The target was a CDI immunity protein domain-containing protein from a Gammaproteobacteria bacterium.

Target sequence: MQKSSLKVEILFSFKGETHTPSVIIDFDKYLKKNQPVPEFFHLVARENNIGEYSYEYEVMEMGHFRYSDAQGVASEFCQPDNFDLDGFIDKWKEEYVLSLLSDIAKKYLDIDDLDENEEIKNALHQAHQLGYHSTK

Starting minibinder sequence: NVSSQDRYFIRRALAAAGNDPELRRVLALFQGAGSAEEQQRYLFLLRRVMRRLRREAAERKRQQ

Here is the predicted structure of the unmutated complex.
């Protein structure tokens, strides 16, 4: 499964100057650990040494996001002025489960392409869903 | 209009809204907002409240 990343810029004006601080977000870092994605404002601020409690941070929060260089699943949800974070997270989690099931199919069933075995793919997916709900 | 990032932030704020009266009050104001301008104003306030809560939590951790 390809790593999912995104370049995020925030365009804002502060003390008469235009600022475009940026960060490259590695989504896998959070999602593989089942951790929430931090706010983009915080990630950009940290990368650019903008204090979380500073006036500059508050002004930056009124700025405009720009998105580029989306990699992996993130590329399906990215426009220059919009990134569908909720849709991305849902799709990423679906693809991650499928990637784990593909690994299982290869290891235990000697199947290299699970997508060519829809009945087995559906069975593994249903078993995963059943196990997930029963341990909650 | 509320962006996907804003909706994600609001859900996290709701999950973190324990017993903090200011957070609950600002969330209620946001939910009752009658215009896009009101929504953005309350989102700005909500972000300020969340920064305060994070600062206070970090301070409590340092004192333990």
């Amino acid at each position: 499964m390809q790593k999912s990343s995104l370049k995020v810029e925030i365009l804002f004006s502060f003390k008469g100057e235009t600022h475009t601080p940026s960060v490259i977000i590695d989504f896998d870092k959070y999602l593989k650990k089942n951790q929430p994605v931090p706010e983009f404002f915080h990630l950009v601020a940290r990368e650019n040494n903008i204090g979380e409690y500073s006036y500059e941070y508050e002004v930056m929060e009124m700025g405009h996001f720009r998105y580029s260089d989306a990699q992996g699943v993130a590329s399906e949800f990215c426009q220059p002025d919009n990134f569908d974070l909720d849709g991305f997270i849902d799709k990423w989690k679906e693809e991650y489960v499928l990637s784990l099931l593909s690994d299982i199919a290869k290891k235990y069933l000697d199947i290299d392409d699970l997508d060519e075995n829809e009945e087995i793919k559906n069975a593994l997916h249903q078993a995963h869903q059943l196990g997930y709900h029963s341990t909650k | 209009n509320v962006s996907s990032q804003d909706r994600y932030f609001i859900r996290r704020a709701l999950a973190a809204a324990g017993n903090d009266p200011e957070l609950r009050r600002v969330l209620a104001l946001f939910q009752g907002a009658g215009s896009a301008e009101e929504q953005q104003r309350y989102l700005f306030l909500l972000r300020r409240v969340m920064r305060r809560l994070r600062r206070e939590a970090a301070e409590r951790k340092r004192q333990q």

Every structure and every effect on binding described here came from computation, and none was measured.

Trial 1 made Q5K in the binder's first helix and R55L in its third. The starting design had no reliable placement on the target, so neither Gln5 nor Arg55 had known partners. The pair was predicted to be harmful. Moving a positive charge from one helix to the other left the binder just as unsettled, and the start remained the running best.

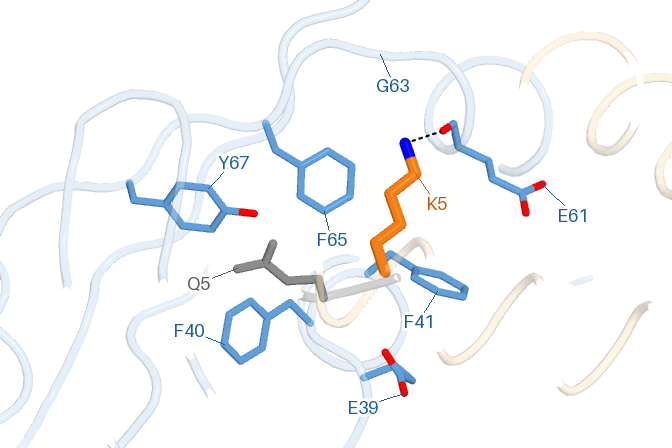
Q5K near target Phe40, Phe41, Phe65 and Tyr67, with the old side chain in gray, the new one in orange and target residues in blue. The close-ups each come from a single predicted structure, whose polar contacts are dashed; the text follows the consensus of the predictions, so the two can differ.

Trial 2 combined R12Y in the first helix with R48H in the third, replacing arginines that had no assignable contacts. The prediction was that this would be harmful. The variant had no dependable position either, though it may have mattered that it offered less positive charge to an acidic target.

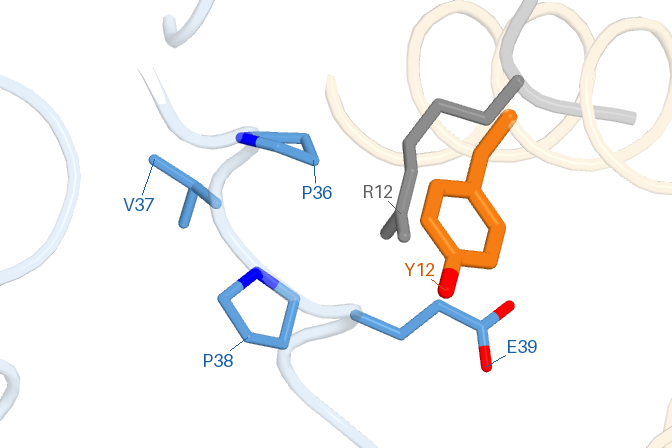
R12Y beside target Pro36, Val37, Pro38 and Glu39.

In trial 3, F9R and R11K changed the first helix, where the partners of Phe9 and Arg11 were still undefined. These mutations were also predicted to be harmful. Trading an aromatic ring for a charge, and one basic side chain for another, produced no convincing complex.

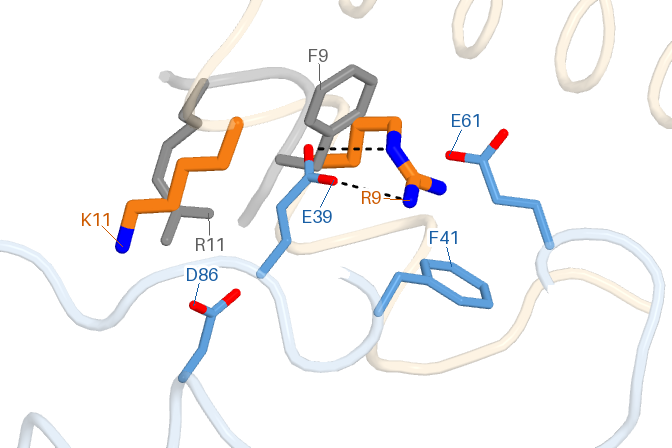
F9R and R11K with target Glu39, Phe41, Glu61 and Asp86.

Trial 4 paired R7K in the first helix with R47M in the third, again at arginines with no established contacts. The result was predicted to be harmful. Lysine kept its charge and methionine gave one up, but the binder's placement stayed too uncertain to suggest a cause.

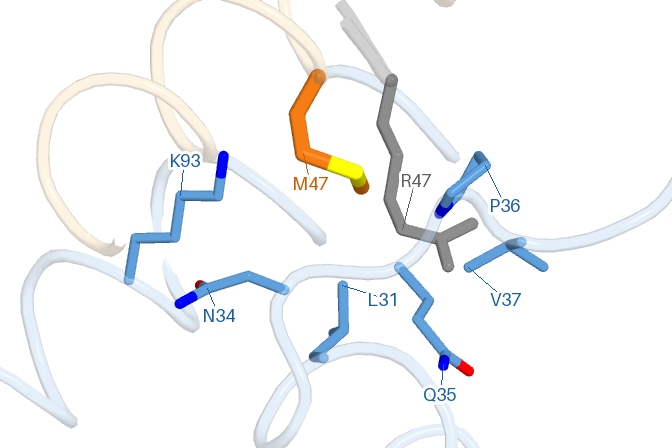
R47M on the superimposed designs, near target Leu31, Asn34, Pro36 and Val37.

R48M and R54D, in trial 5, removed third-helix arginines whose partners were unknown. Together they were predicted to be harmful. No reliable interface appeared, and a shift toward negative charge was plausibly a poor match for this target.

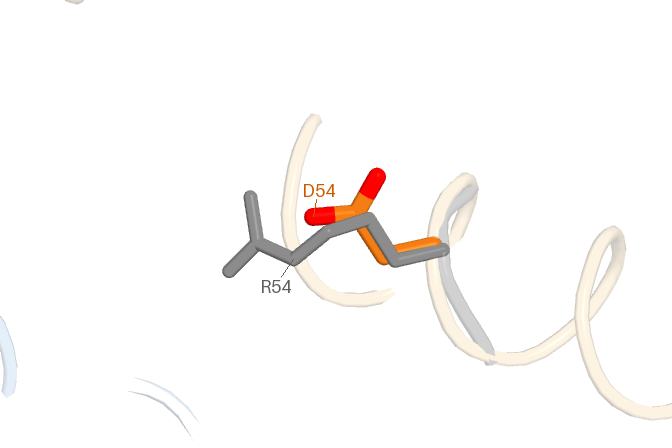
R54D on the superimposed designs, with no target residue close enough to be drawn.

Trial 6 made Y8R and R11A on neighboring turns of the first helix, where neither Tyr8 nor Arg11 had a defined contact. Relocating the arginine and dropping the aromatic ring was predicted to be harmful. There were no trustworthy new contacts to explain why.

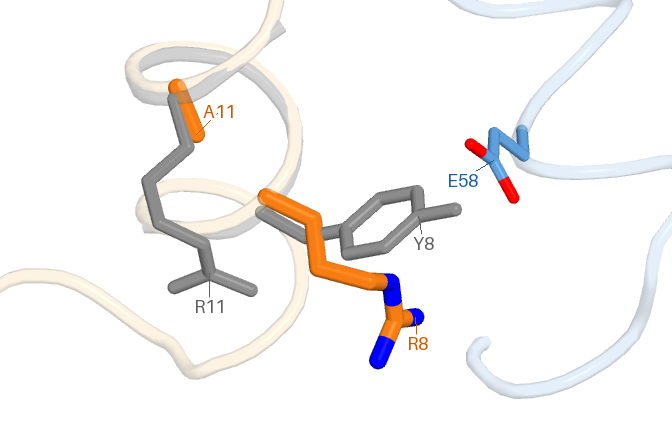
Y8R and R11A on the superimposed designs, with target Glu58.

Trial 7 put R11Y in the first helix and R55I in the third, both in place of arginines without assigned partners. It was predicted to be harmful. The added hydrophobic surface did not settle the binder on any site.

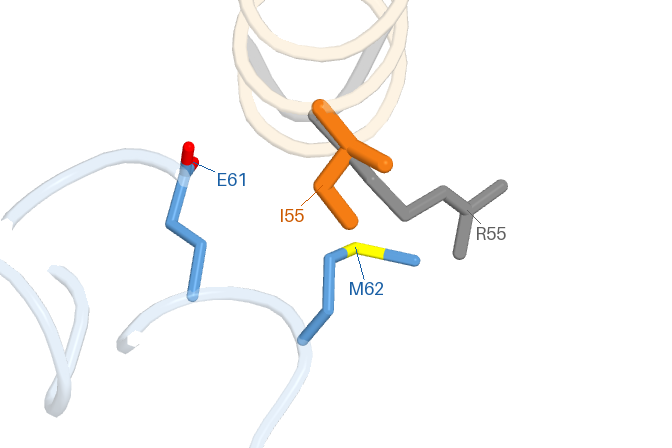
R55I on the superimposed designs, near target Glu61 and Met62.

Trial 8 brought S4Y and F9K to the first helix, where the contacts of Ser4 and Phe9 remained undetermined. The combination was predicted to be harmful. The complex was again too uncertain to interpret, and the starting design was still the running best.

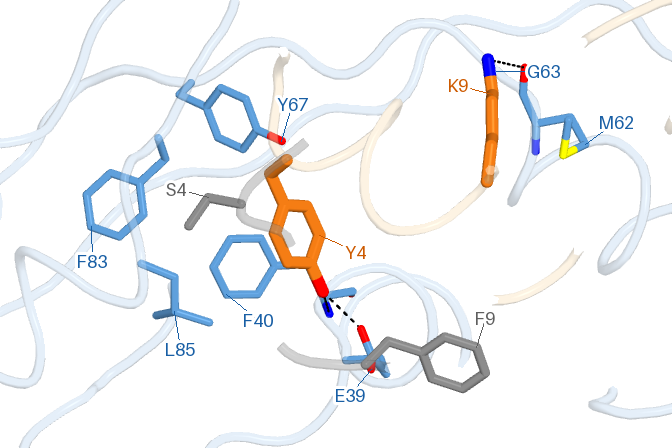
S4Y and F9K with target residues including Glu39, Phe40, Tyr67, Phe83 and Leu85.

Trial 9 joined Q5V in the first helix to P21A in the second, where Gln5 and Pro21 had no known partners. This was predicted to be very helpful, and both mutations were carried forward. The binder now took up a well-defined position, with Val5 resting against target Phe40 and Leu85 and Ala21 making no lasting contact. A compact nonpolar side chain probably suited this hydrophobic patch better than glutamine or the lysine of trial 1. Alanine might also have steadied the second helix, so the gain could not be assigned to valine alone.

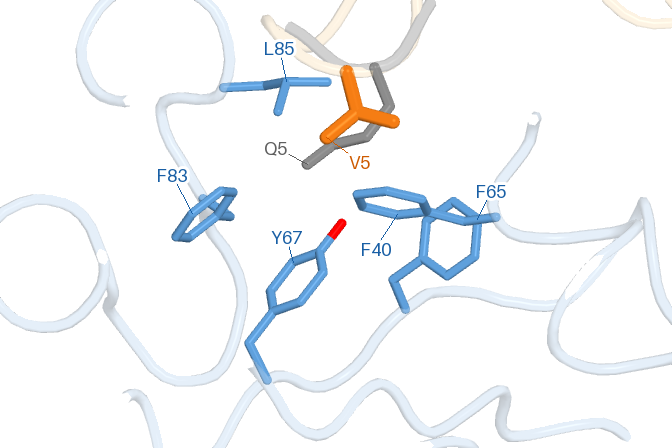
Q5V among target Phe40, Phe65, Tyr67, Phe83 and Leu85.

Trial 10 made F44Q and R51Y in the third helix. In the running best, Phe44 lay against target Glu58 and Met62, while Arg51 leaned on target Glu52 and Tyr57 and formed a salt bridge with Glu61. The pair was predicted to be very harmful, and the binder lost its defined position. Glutamine offered less nonpolar surface to the target's methionine, and tyrosine could not supply the charge for a salt bridge. Either loss could have been responsible.

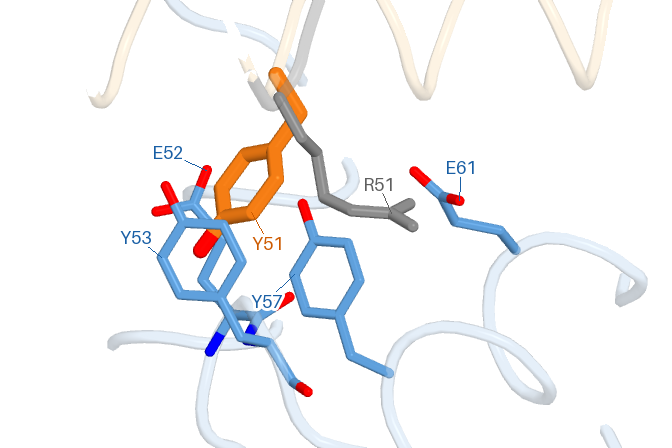
R51Y on the superimposed designs, with target Glu52, Tyr53, Tyr57 and Glu61.

Trial 11 tried F44W and R51V at the same sites, replacing the phenylalanine on target Glu58 and Met62 and the arginine that paired with target Glu61. This too was predicted to be strongly harmful. Trp44 kept contact with Met62 alone, and Val51 only grazed Glu58 and Glu61. A short, neutral valine could not reproduce arginine's reach or charge, and the larger ring may have fitted less well than phenylalanine.

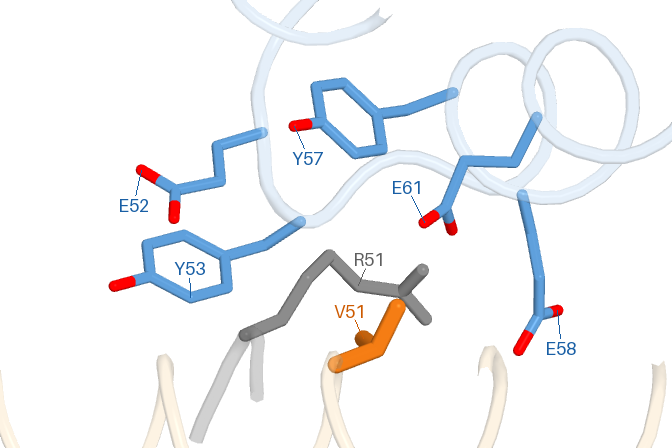
R51V with target Glu52, Tyr53, Tyr57, Glu58 and Glu61.

Trial 12 made A15E in the first helix and L29Q in the second, where neither Ala15 nor Leu29 touched the target consistently. The mutations were predicted to be helpful and joined the running best. The new residues also stayed clear of the target. Elsewhere, binder Phe44 and Arg51 both gained close contact with target Glu61, and Arg51 formed a hydrogen bond to the backbone of target Glu52. The more polar side chains may have acted indirectly, through the binder's fold or the set of its helices.

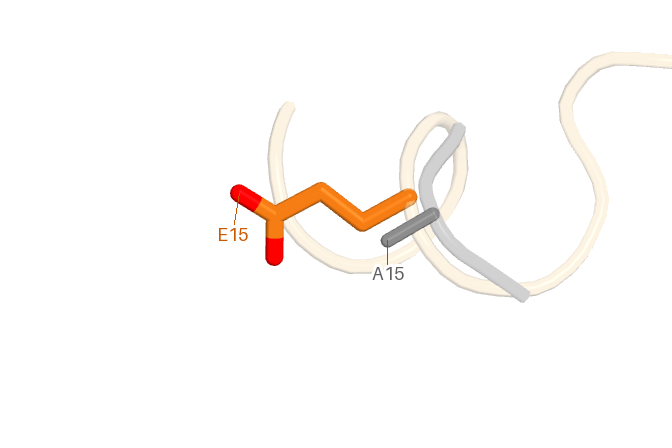
A15E, with no target residue close enough to be drawn.

In trial 13, F44Y and R54L altered the third helix. Phe44 had been resting on target Glu58, Glu61 and Met62. Arg54 had formed salt bridges with target Glu39 and Glu52 and hydrogen bonds with His42 and Tyr57, while also lying against His42. The change was predicted to be very harmful, and no reliable placement survived. Leucine could maintain none of that polar network, which seemed the likelier cause, although the added hydroxyl at position 44 could have contributed.

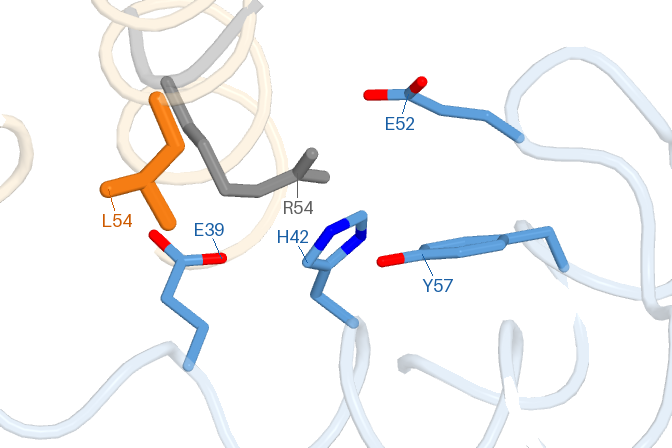
R54L on the superimposed designs, with target Glu39, His42, Glu52 and Tyr57.

Trial 14 combined R51Y and R54L. Arg51 had lain along target Glu52, Tyr57 and Glu61, bonding to the Glu52 backbone and pairing with the Glu61 carboxylate, while Arg54 had linked target Glu39, His42, Glu52 and Tyr57. Replacing both was predicted to be severely harmful, and the binder's position again became uncertain. Because Phe44 was intact this time, the result suggested that the acidic patch needed at least one of these arginines.

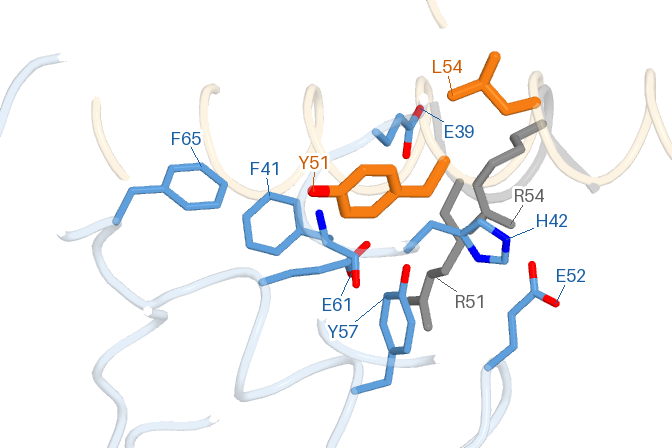
R51Y and R54L on the superimposed designs, with target residues including Glu39, His42, Glu52, Tyr57 and Glu61.

Trial 15 made V2L near the binder's N terminus and G18P in the loop after its first helix. Neither Val2 nor Gly18 had a persistent target contact. The pair was predicted to be helpful and was kept. The new residues made no lasting contact either, and binder Phe9 actually lost contact with target Val37, Pro38 and Phe40. The contacts therefore did not explain the gain, though proline may have stiffened the loop.

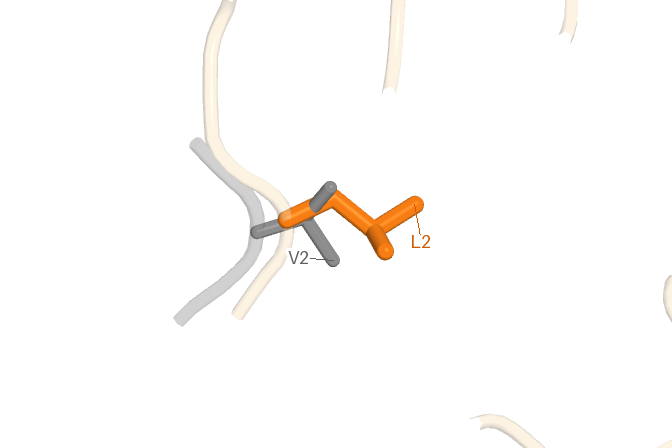
V2L, with no target residue near enough to be shown.

Trial 16 paired S4Q in the first helix with R55L in the third. Ser4 had touched target Asp84 and hydrogen-bonded to it and to the backbone of Leu85 and Asp86, while Arg55 had rested on target Tyr53. Predicted to be helpful, both mutations entered the running best. Gln4 gave up the backbone bonds but lay against target Asn82 and Asp84 and hydrogen-bonded to them. Leu55 touched target Glu52 as well as Tyr53. Binder Val5 exchanged target Leu85 for Tyr67 and Phe83, and target Val37 lost binder Tyr8 but regained Phe9.

Glutamine's longer reach may have reseated the first helix. Arg55 had made no salt bridge, so leucine could plausibly take over its role against the tyrosine ring. Leucine and isoleucine at position 55 had belonged to unfavorable pairs in trials 1 and 7, but with different accompanying mutations and before the binder had a settled position.

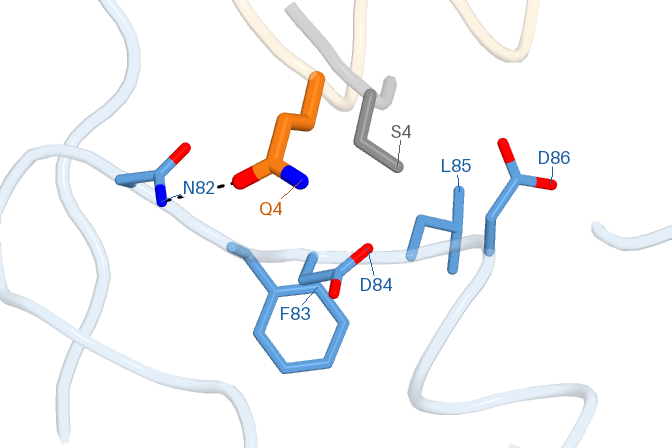
S4Q beside target Asn82, Phe83, Asp84, Leu85 and Asp86.

Trial 17 made R11Y in the first helix and F44L in the third. Arg11 had formed a salt bridge with target Asp86, and Phe44 had sat against target Glu61 and Met62. The mutations were predicted to be highly harmful, and the binder could no longer be placed reliably. Losing the charge pair, the broad aromatic face or both probably accounted for this.

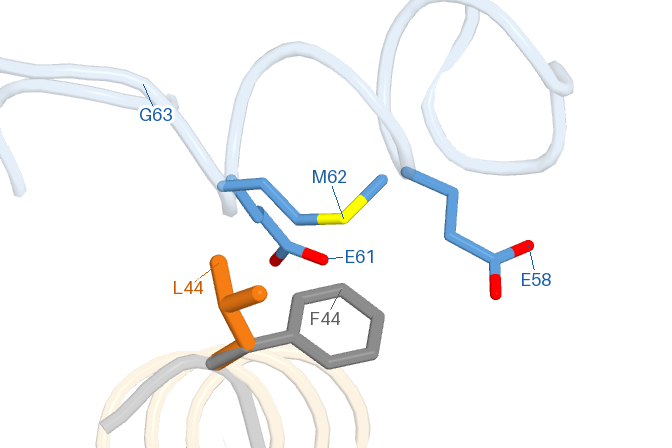
F44L on the superimposed designs, with target Glu58, Glu61, Met62 and Gly63.

The best design overall was that of trial 16, carrying V2L, S4Q, Q5V, A15E, G18P, P21A, L29Q and R55L. It was predicted to be far better than the start, with a confidently modelled interface.

Final sequence: NLSQVDRYFIRRALEAAPNDAELRRVLAQFQGAGSAEEQQRYLFLLRRVMRRLRLEAAERKRQQ

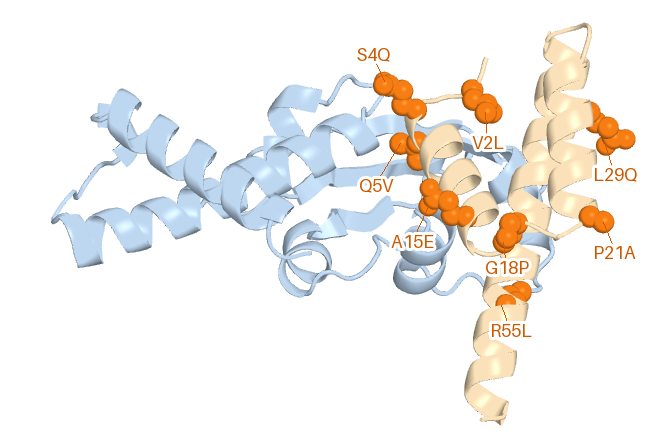
The final complex, with the target in pale blue, the binder in pale orange and the side chains that differ from the start as orange spheres.

The predictions favored a binder with a largely nonpolar first-helix face edged by polar groups. A compact hydrophobic residue suited position 5, where valine met target Phe40, Tyr67 and Phe83. Aromatic rings extended that face, with Tyr8 on target Leu85 and Ile89, and Phe9 on target Val37 through Phe40 and on Leu85. At the edges, Gln4 hydrogen-bonded to target Asn82 and Asp84, Arg11 paired with target Asp86, and Arg12 bonded to the backbone of target Val37.

On the third helix, the predictions favored long, positively charged side chains facing the target's glutamates. Arg51 paired with Glu61, Arg54 with Glu39 and Glu52, and Arg48 with Glu58, while Arg47 lay on target Phe41 and bonded to the backbone of Glu61 and Gly63. Nonpolar contacts flanked these arginines, with Phe44 on target Met62 and Leu55 on target Tyr53.

The changes to avoid were neutral replacements for Arg51 and Arg54 and, less certainly, replacements for Arg11 or Phe44. Glutamine, tryptophan, tyrosine and leucine at position 44 each came with the loss of a salt-bridging arginine, and since every trial changed two residues, no single mutation was isolated. Away from the interface, the predictions favored keeping Leu2, Glu15, Pro18, Ala21 and Gln29, whose benefit, if any, was probably indirect.